The target is a response regulator from a Deltaproteobacteria bacterium.

Target sequence: MRPEDSAHPIRVLVVDDDPRLVMAMSDVLAAEGYETKTAQNGEVAIRQLASFSPDVMLLDMEMPKMDGFDVLRWLKKNGIQVPVVIASNNDDVSAKELGAVAKLPKPFDLDQLLAALASALGKPAHTRYVIYRIDAGQQMAGCHEVR

Starting minibinder sequence: MSEIYRELLRLAGESRSEEDFAERAQKYFKEVAKRLGISVVELKMRHWGEIMILVMMPIPKNSQ

This is the structural model for those sequences.
Amino acid sequence: MRPEDSAHPIRVLVVDDDPRLVMAMSDVLAAEGYETKTAQNGEVAIRQLASFSPDVMLLDMEMPKMDGFDVLRWLKKNGIQVPVVIASNNDDVSAKELGAVAKLPKPFDLDQLLAALASALGKPAHTRYVIYRIDAGQQMAGCHEVR
Amino acid sequence: MSEIYRELLRLAGESRSEEDFAERAQKYFKEVAKRLGISVVELKMRHWGEIMILVMMPIPKNSQ
């Protein structure tokens, strides 16, 4: 049994082979308080489930080789219950049909990304974060009051 | 379009791979953030839409 370990940083596994997307997200996710690791394909992602123990997986569906569908099938076959947010540019891909908790349409804005991660983790929307980002210049200190 | 978007387009055209672009773009963001006196995170958040457009668009040298 895994104890409720909310004292550690929330861990996000980003499964995407595009280093440009990784470059765009990595500093932003870290600034939001997430610990992140990346996996360039499904095979690496599966190994990192054990070693990194992510709290949520952000899974790109359009990868070469072992794609997002293969990862989701593997999770189901092996009884792995990590919440998955799928990212796809295909309107026919459904999070519900695939057993994912949410879908990010590509391209996504930052609010969509953060809301999907919060939803997958069972967290309420952070009103303080939303207000801070709307008023970014005035709320730098407020957004990070416990930094 | 903003100066940052134009520079990112130029870097994409000069880059040899998606990895090369990611490295060049991150270096560029660090230089601009230092010049402006803000964090790289703030800079990326301010220009997120432009960055996402460039990351999601096919670039002539790295379309696979």

All structures and effects on binding described here are a model's predictions, not measurements.

With the binder replacements glutamate 19 to tyrosine and glutamate 42 to arginine, the complex is predicted to be more loosely bound. Glu19, in helix 2, rests on the target's Pro19, while Glu42, in helix 3, has no steady partner. The mutant cannot be placed reliably, so contacts do not explain the loss, and the starting design remains the parent sequence.

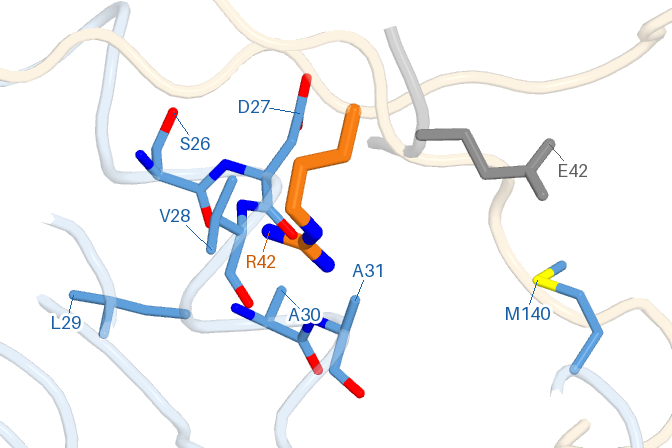
Glutamate 42 to arginine, overlaid on the parent's pose near target Asp27, Val28 and Ala31, with the old side chain gray, the new one orange and target residues blue. The close-ups each come from a single predicted structure, whose polar contacts are dashed; some don't hold up in repeat predictions, and the text doesn't count them.

The mutant combining alanine 22 to valine and valine 55 to phenylalanine is predicted to bind less strongly than the parent sequence. Ala22 sits against the target's Pro19, Arg20 and Met23. Val55 touches target Arg20 and Leu21 and hydrogen bonds to Arg20 through its backbone. Both replacements add bulk around Arg20, which may crowd it, but the new pose is uncertain. Neither is kept.

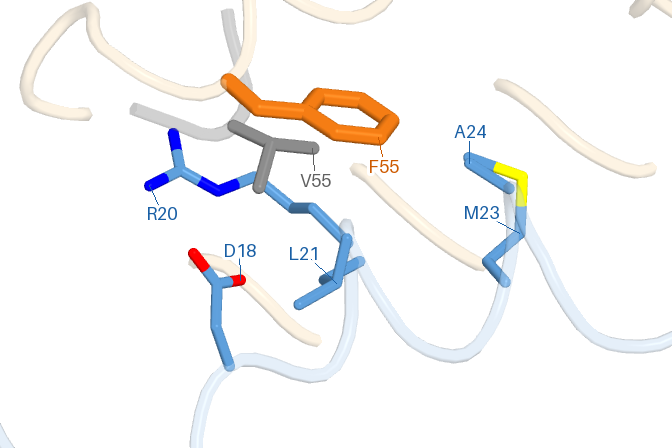
Valine 55 to phenylalanine, with target Arg20 and Leu21.

For tryptophan 48 to phenylalanine, predicted affinity improves. In helix 3, Trp48 lies against the target's Ala24, Met25, Val28, Phe108, Asp109 and Leu110. Phe48 gives up Ala24 and a hydrogen bond to the Phe108 backbone, but reaches Leu113. The smaller ring probably fits this largely hydrophobic pocket better. Other contacts shift too: binder Ile53 meets target Pro107, and binder Gln26 loses its hydrogen bond to target Asp27. This mutant becomes the parent sequence.

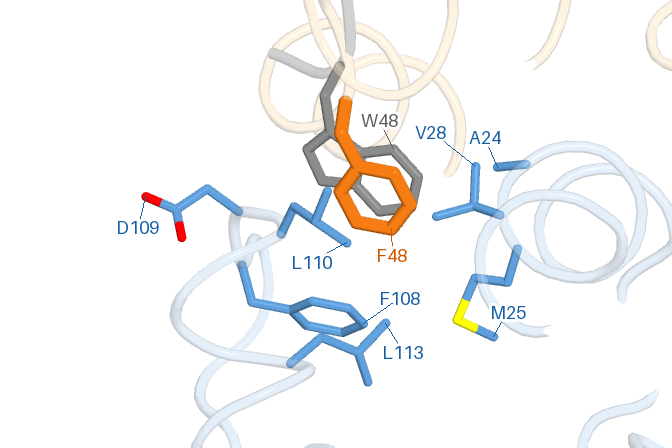
Tryptophan 48 to phenylalanine, among target Met25, Val28, Phe108, Leu110 and Leu113.

With isoleucine 53 to methionine and valine 55 to phenylalanine, computed affinity is far lower. The parent's contacts here, with target Pro107, Arg20 and Leu21, give way to an uncertain pose, and the mutant is dropped. Phe55 has now appeared in two weaker mutants, which suggests, without isolating the cause, that a ring is too large there.

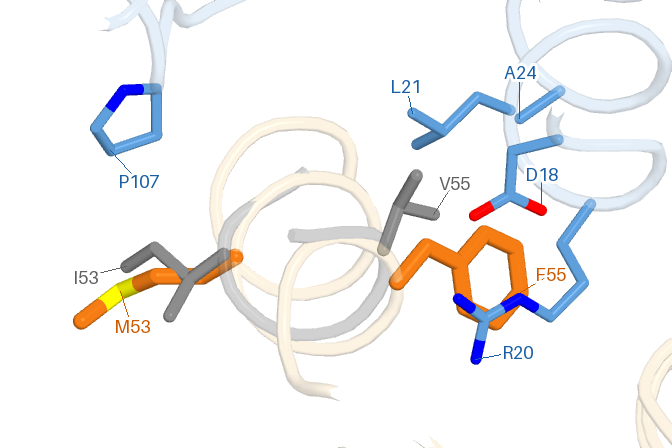
Valine 55 to phenylalanine and isoleucine 53 to methionine, with target Arg20, Leu21 and Pro107.

With glutamine 26 to leucine and phenylalanine 48 to tyrosine, the modelled complex seems much more loosely bound. Gln26 only grazes the target's Met23, whereas Phe48 fills the pocket. Burying tyrosine's hydroxyl without a suitable partner could be costly, although no dependable pose confirms this and Leu26 may contribute. The parent sequence stands.

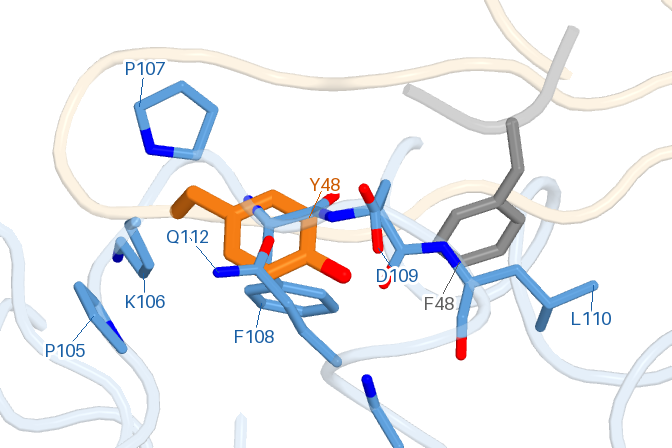
Phenylalanine 48 to tyrosine, overlaid on the parent's pose near target Phe108, Leu110 and Leu113.

The mutant carrying glutamate 18 to arginine and valine 55 to isoleucine is expected to bind more strongly. Like Glu18, Arg18 lies on the target's Pro19 and Arg20, but it adds a salt bridge to target Asp18, which may outweigh the like charge of Arg20. Ile55 keeps the backbone hydrogen bond and packing with Arg20 while losing Leu21. The pair is carried forward, with the credit undivided.

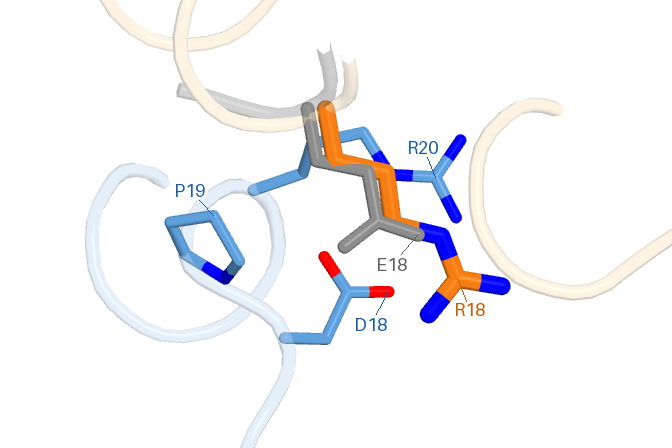
Glutamate 18 to arginine, with target Asp18, Pro19 and Arg20.

For methionine 45 to isoleucine, predicted affinity is severely compromised. Met45 touches the target's Val28 and Leu110, which also line the pocket for the binder's Phe48, and the mutant has no reliable pose. Both side chains are hydrophobic, so shape probably matters: isoleucine is shorter, branched and less adaptable. Met45 stays.

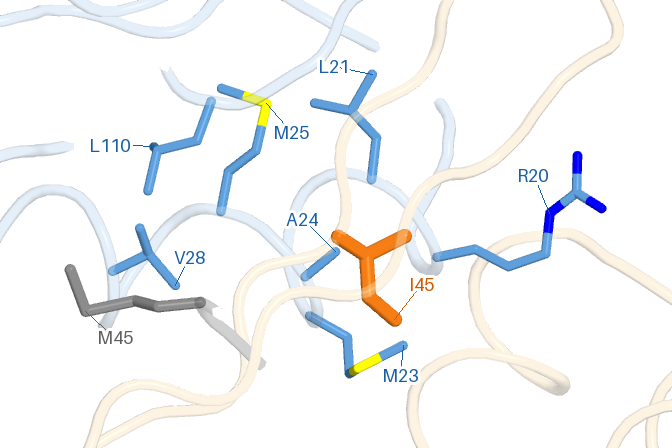
Methionine 45 to isoleucine, overlaid on the parent's pose near target Val28 and Leu110.

With lysine 44 to arginine and methionine 45 to glutamine, affinity is computed to be much lower. Lys44 forms a salt bridge with the target's Asp27 and a hydrogen bond to its Met23 backbone. Arginine preserves the charge but changes the geometry, while glutamine brings a polar group to a greasy patch. Either could be responsible, as the mutant's position is unresolved. Both are discarded.

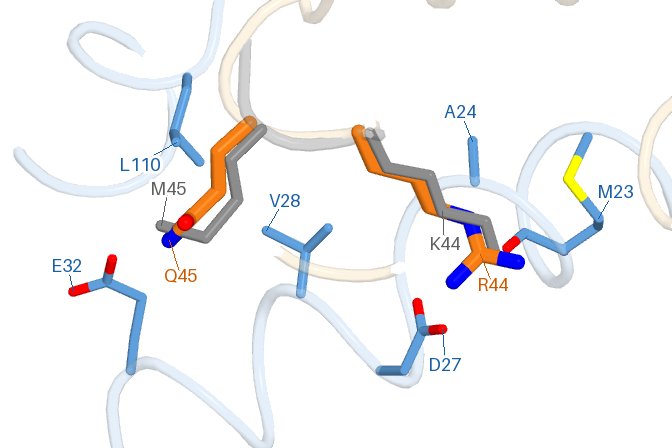
Lysine 44 to arginine and methionine 45 to glutamine, overlaid on the parent's pose near target Asp27, Val28 and Leu110.

With alanine 22 to valine and phenylalanine 48 to leucine, the predicted complex is far looser. No trustworthy pose emerges, and the parent sequence is retained. Leucine is hydrophobic but lacks the broad ring that spans the target's Met25, Phe108 and Leu113, so it may underfill the pocket. The part played by Val22 is unclear.

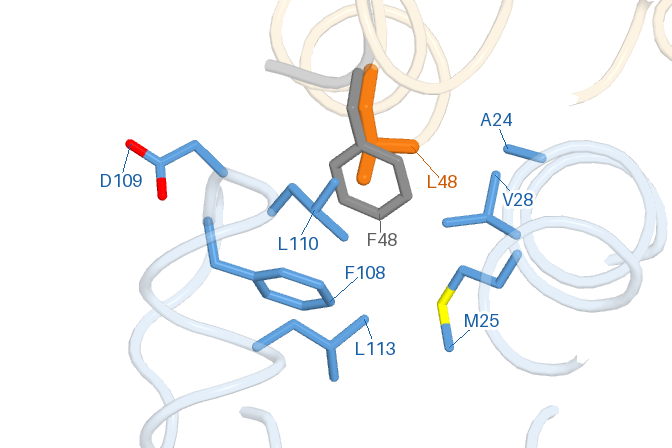
Phenylalanine 48 to leucine, overlaid on the parent's pose near target Met25, Phe108 and Leu113.

The mutant pairing alanine 22 to valine with isoleucine 53 to tyrosine is predicted to bind more strongly. Val22 keeps the target's Pro19, Arg20 and Met23 as neighbors, and Tyr53 stays on Pro107. Larger side chains may cover these partners better, and aromatic rings often pack well on proline. Binder Met52 also gains target Met25. Both replacements are kept. Since valine is tolerated here, the earlier Val22 mutants more likely suffered from Phe55 and Leu48.

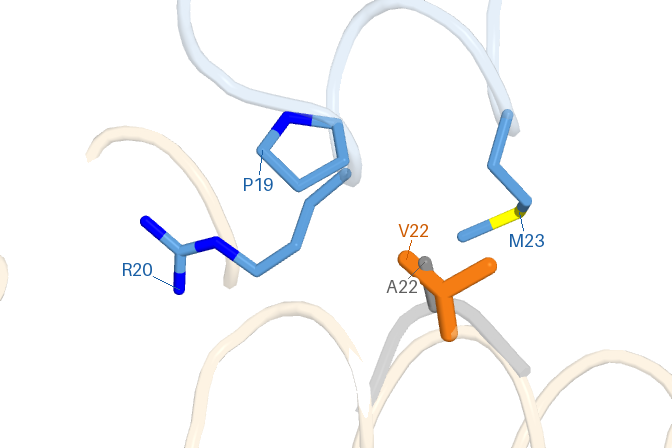
Alanine 22 to valine, with target Pro19, Arg20 and Met23.

For phenylalanine 48 to glycine with isoleucine 55 to arginine, expected affinity falls sharply. Glycine removes the pocket-filling ring and tends to destabilize helices, while arginine puts a positive charge where Ile55 touches the target's Arg20. Both are plausible causes, but the pose is too uncertain to tell, and neither is adopted.

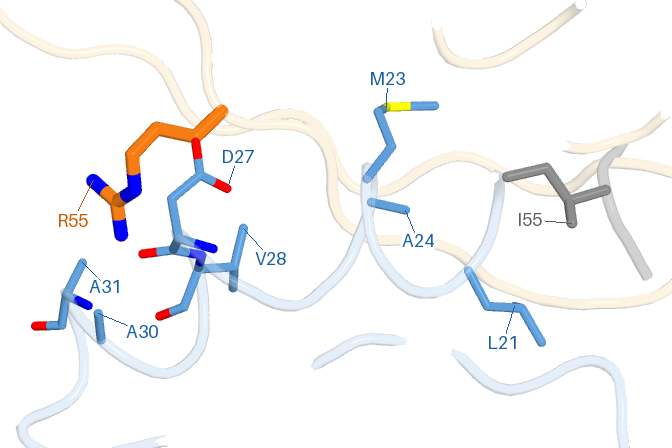
Isoleucine 55 to arginine, overlaid on the parent's pose near target Leu21, Ala24 and Asp27.

With arginine 18 to glutamate and phenylalanine 29 to valine, modelled affinity is far lower. Glu18 forms a salt bridge with the target's Arg20, but loses the one to Asp18 and now faces that residue with a like charge. Val29 no longer holds target Met23 as Phe29 does. The new salt bridge apparently cannot offset these losses, so the parent sequence is unchanged.

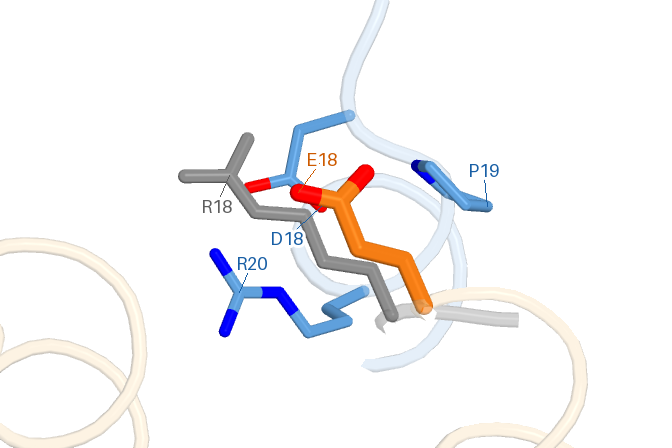
Arginine 18 to glutamate, with target Asp18, Pro19 and Arg20.

With alanine 25 to threonine and methionine 52 to alanine, the complex is predicted to be much less tightly bound. Ala25 merely brushes the target's Met23, but Met52 bridges its Leu21, Met25 and Phe108. Alanine probably leaves a hydrophobic gap, though the mutant cannot be positioned with confidence and Thr25 is not cleared. It is set aside.

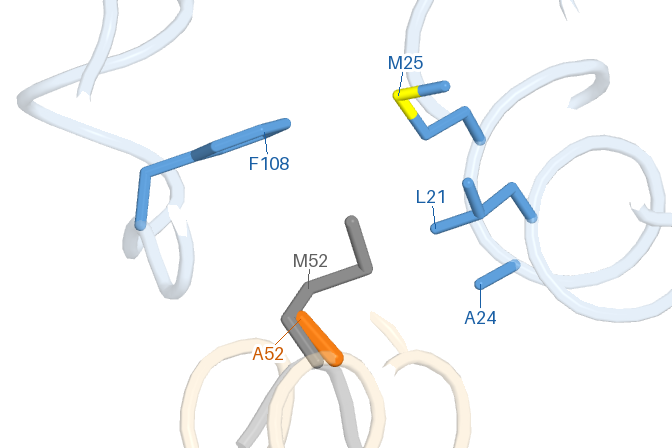
Methionine 52 to alanine, overlaid on the parent's pose near target Leu21, Met25 and Phe108.

The mutant with glutamine 26 to arginine and methionine 56 to glutamine is computed to bind more strongly. Arg26 has less contact with the target's Met23 than Gln26 does. Gln56 preserves methionine's packing on the target loop of Lys106, Pro107 and Phe108, and adds a hydrogen bond to the Phe108 backbone. That bond is the likelier source of the gain, although it is not isolated. This becomes the parent sequence.

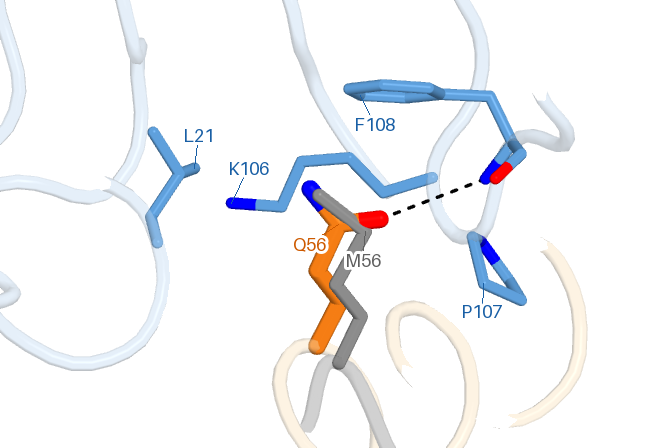
Methionine 56 to glutamine, with target Lys106, Pro107 and Phe108.

For glutamine 56 to lysine, predicted affinity is greatly reduced. Lys56 gains a salt bridge to the target's Asp16, but loses both the packing and the hydrogen bond with Phe108, and sits near the positive Lys106. This single replacement suggests that a neutral hydrogen-bonding group suits the loop better than a positive charge. Gln56 stays.

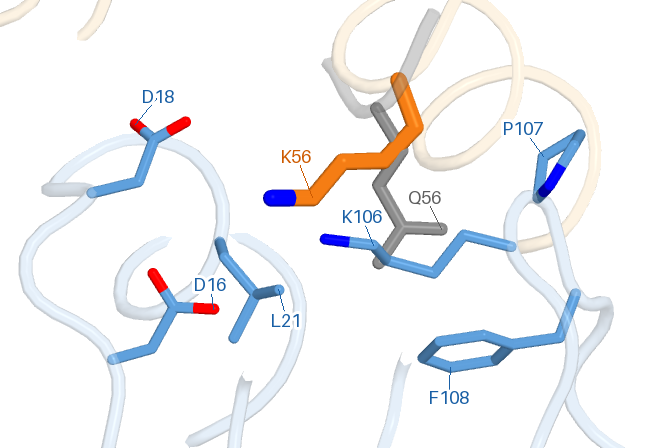
Glutamine 56 to lysine, with target Asp16, Lys106 and Phe108.

With methionine 45 to phenylalanine and isoleucine 51 to tyrosine, expected affinity is much lower. Met45 fits against the target's Val28 and Leu110, while Ile51 scarcely reaches its Ala24. Two rigid rings may crowd this face of helix 3, but no reliable pose shows how. The pair is rejected.

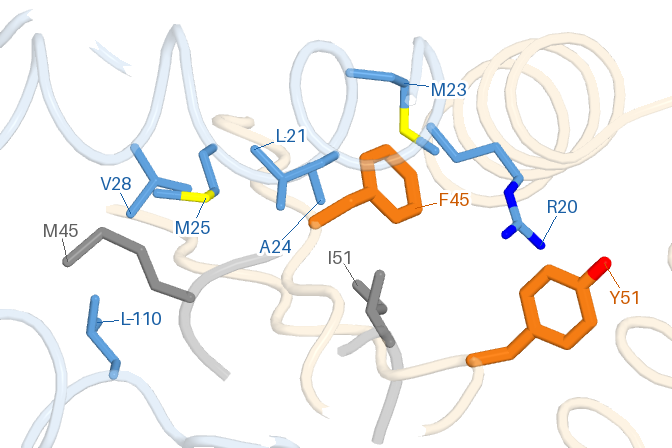
Isoleucine 51 to tyrosine and methionine 45 to phenylalanine, overlaid on the parent's pose near target Ala24, Val28 and Leu110.

With phenylalanine 21 to leucine and valine 41 to glutamate, the modelled complex seems far more loosely bound. Phe21 lies against the target's Arg20, and Val41 against its Asp27. Leucine removes an aromatic partner for the arginine, and glutamate could repel the aspartate, though the uncertain pose leaves both explanations open. Neither replacement is kept.

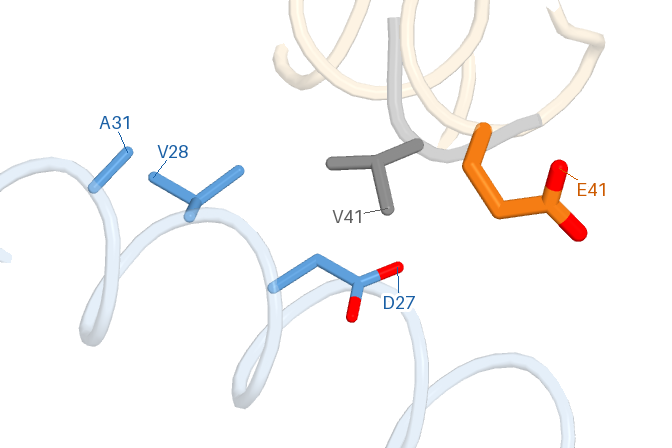
Valine 41 to glutamate, with target Asp27, Val28 and Ala31.

The best design is therefore the current parent sequence, with Arg18, Val22, Arg26, Phe48, Tyr53, Ile55 and Gln56. Its interface is confidently modelled, and it is predicted to bind far more strongly than the starting design.

Final sequence: MSEIYRELLRLAGESRSREDFVERARKYFKEVAKRLGISVVELKMRHFGEIMYLIQMPIPKNSQ

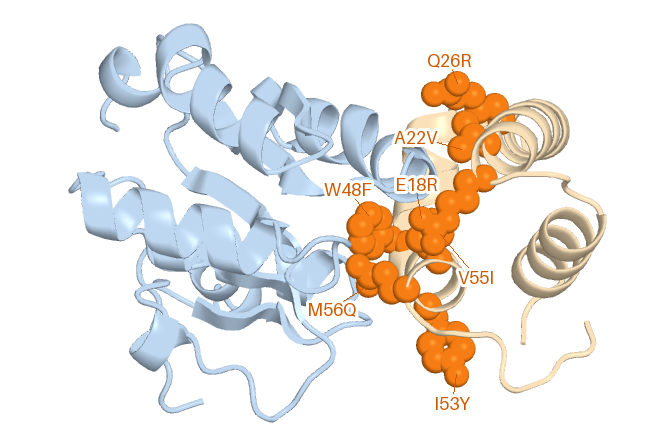
The whole final complex, with the target pale blue, the binder pale orange and side chains that differ from the start as orange spheres.

The predictions favor a hydrophobic center on binder helix 3: phenylalanine at 48, in the pocket formed by target Met25, Val28, Phe108, Leu110 and Leu113, flanked by flexible methionines at 45 and 52. At the target's 106 to 108 loop, they favor glutamine at binder position 56 for its backbone hydrogen bond, and tyrosine at 53 on Pro107.

Along the target helix running from Pro19 to Val28, the favored binder has valine at 22, isoleucine at 55 and phenylalanines at 21 and 29. Its Arg18 and Lys44 pair with the target's Asp18 and Asp27.

Single replacements argue against isoleucine at 45 and lysine at 56, and favor phenylalanine over tryptophan at 48. Paired replacements, which are less conclusive, warn against smaller or more polar residues in the hydrophobic center, rings at 45 or 51, a ring or positive charge at 55, and acidic residues at 18 or 41, beside the target's aspartates.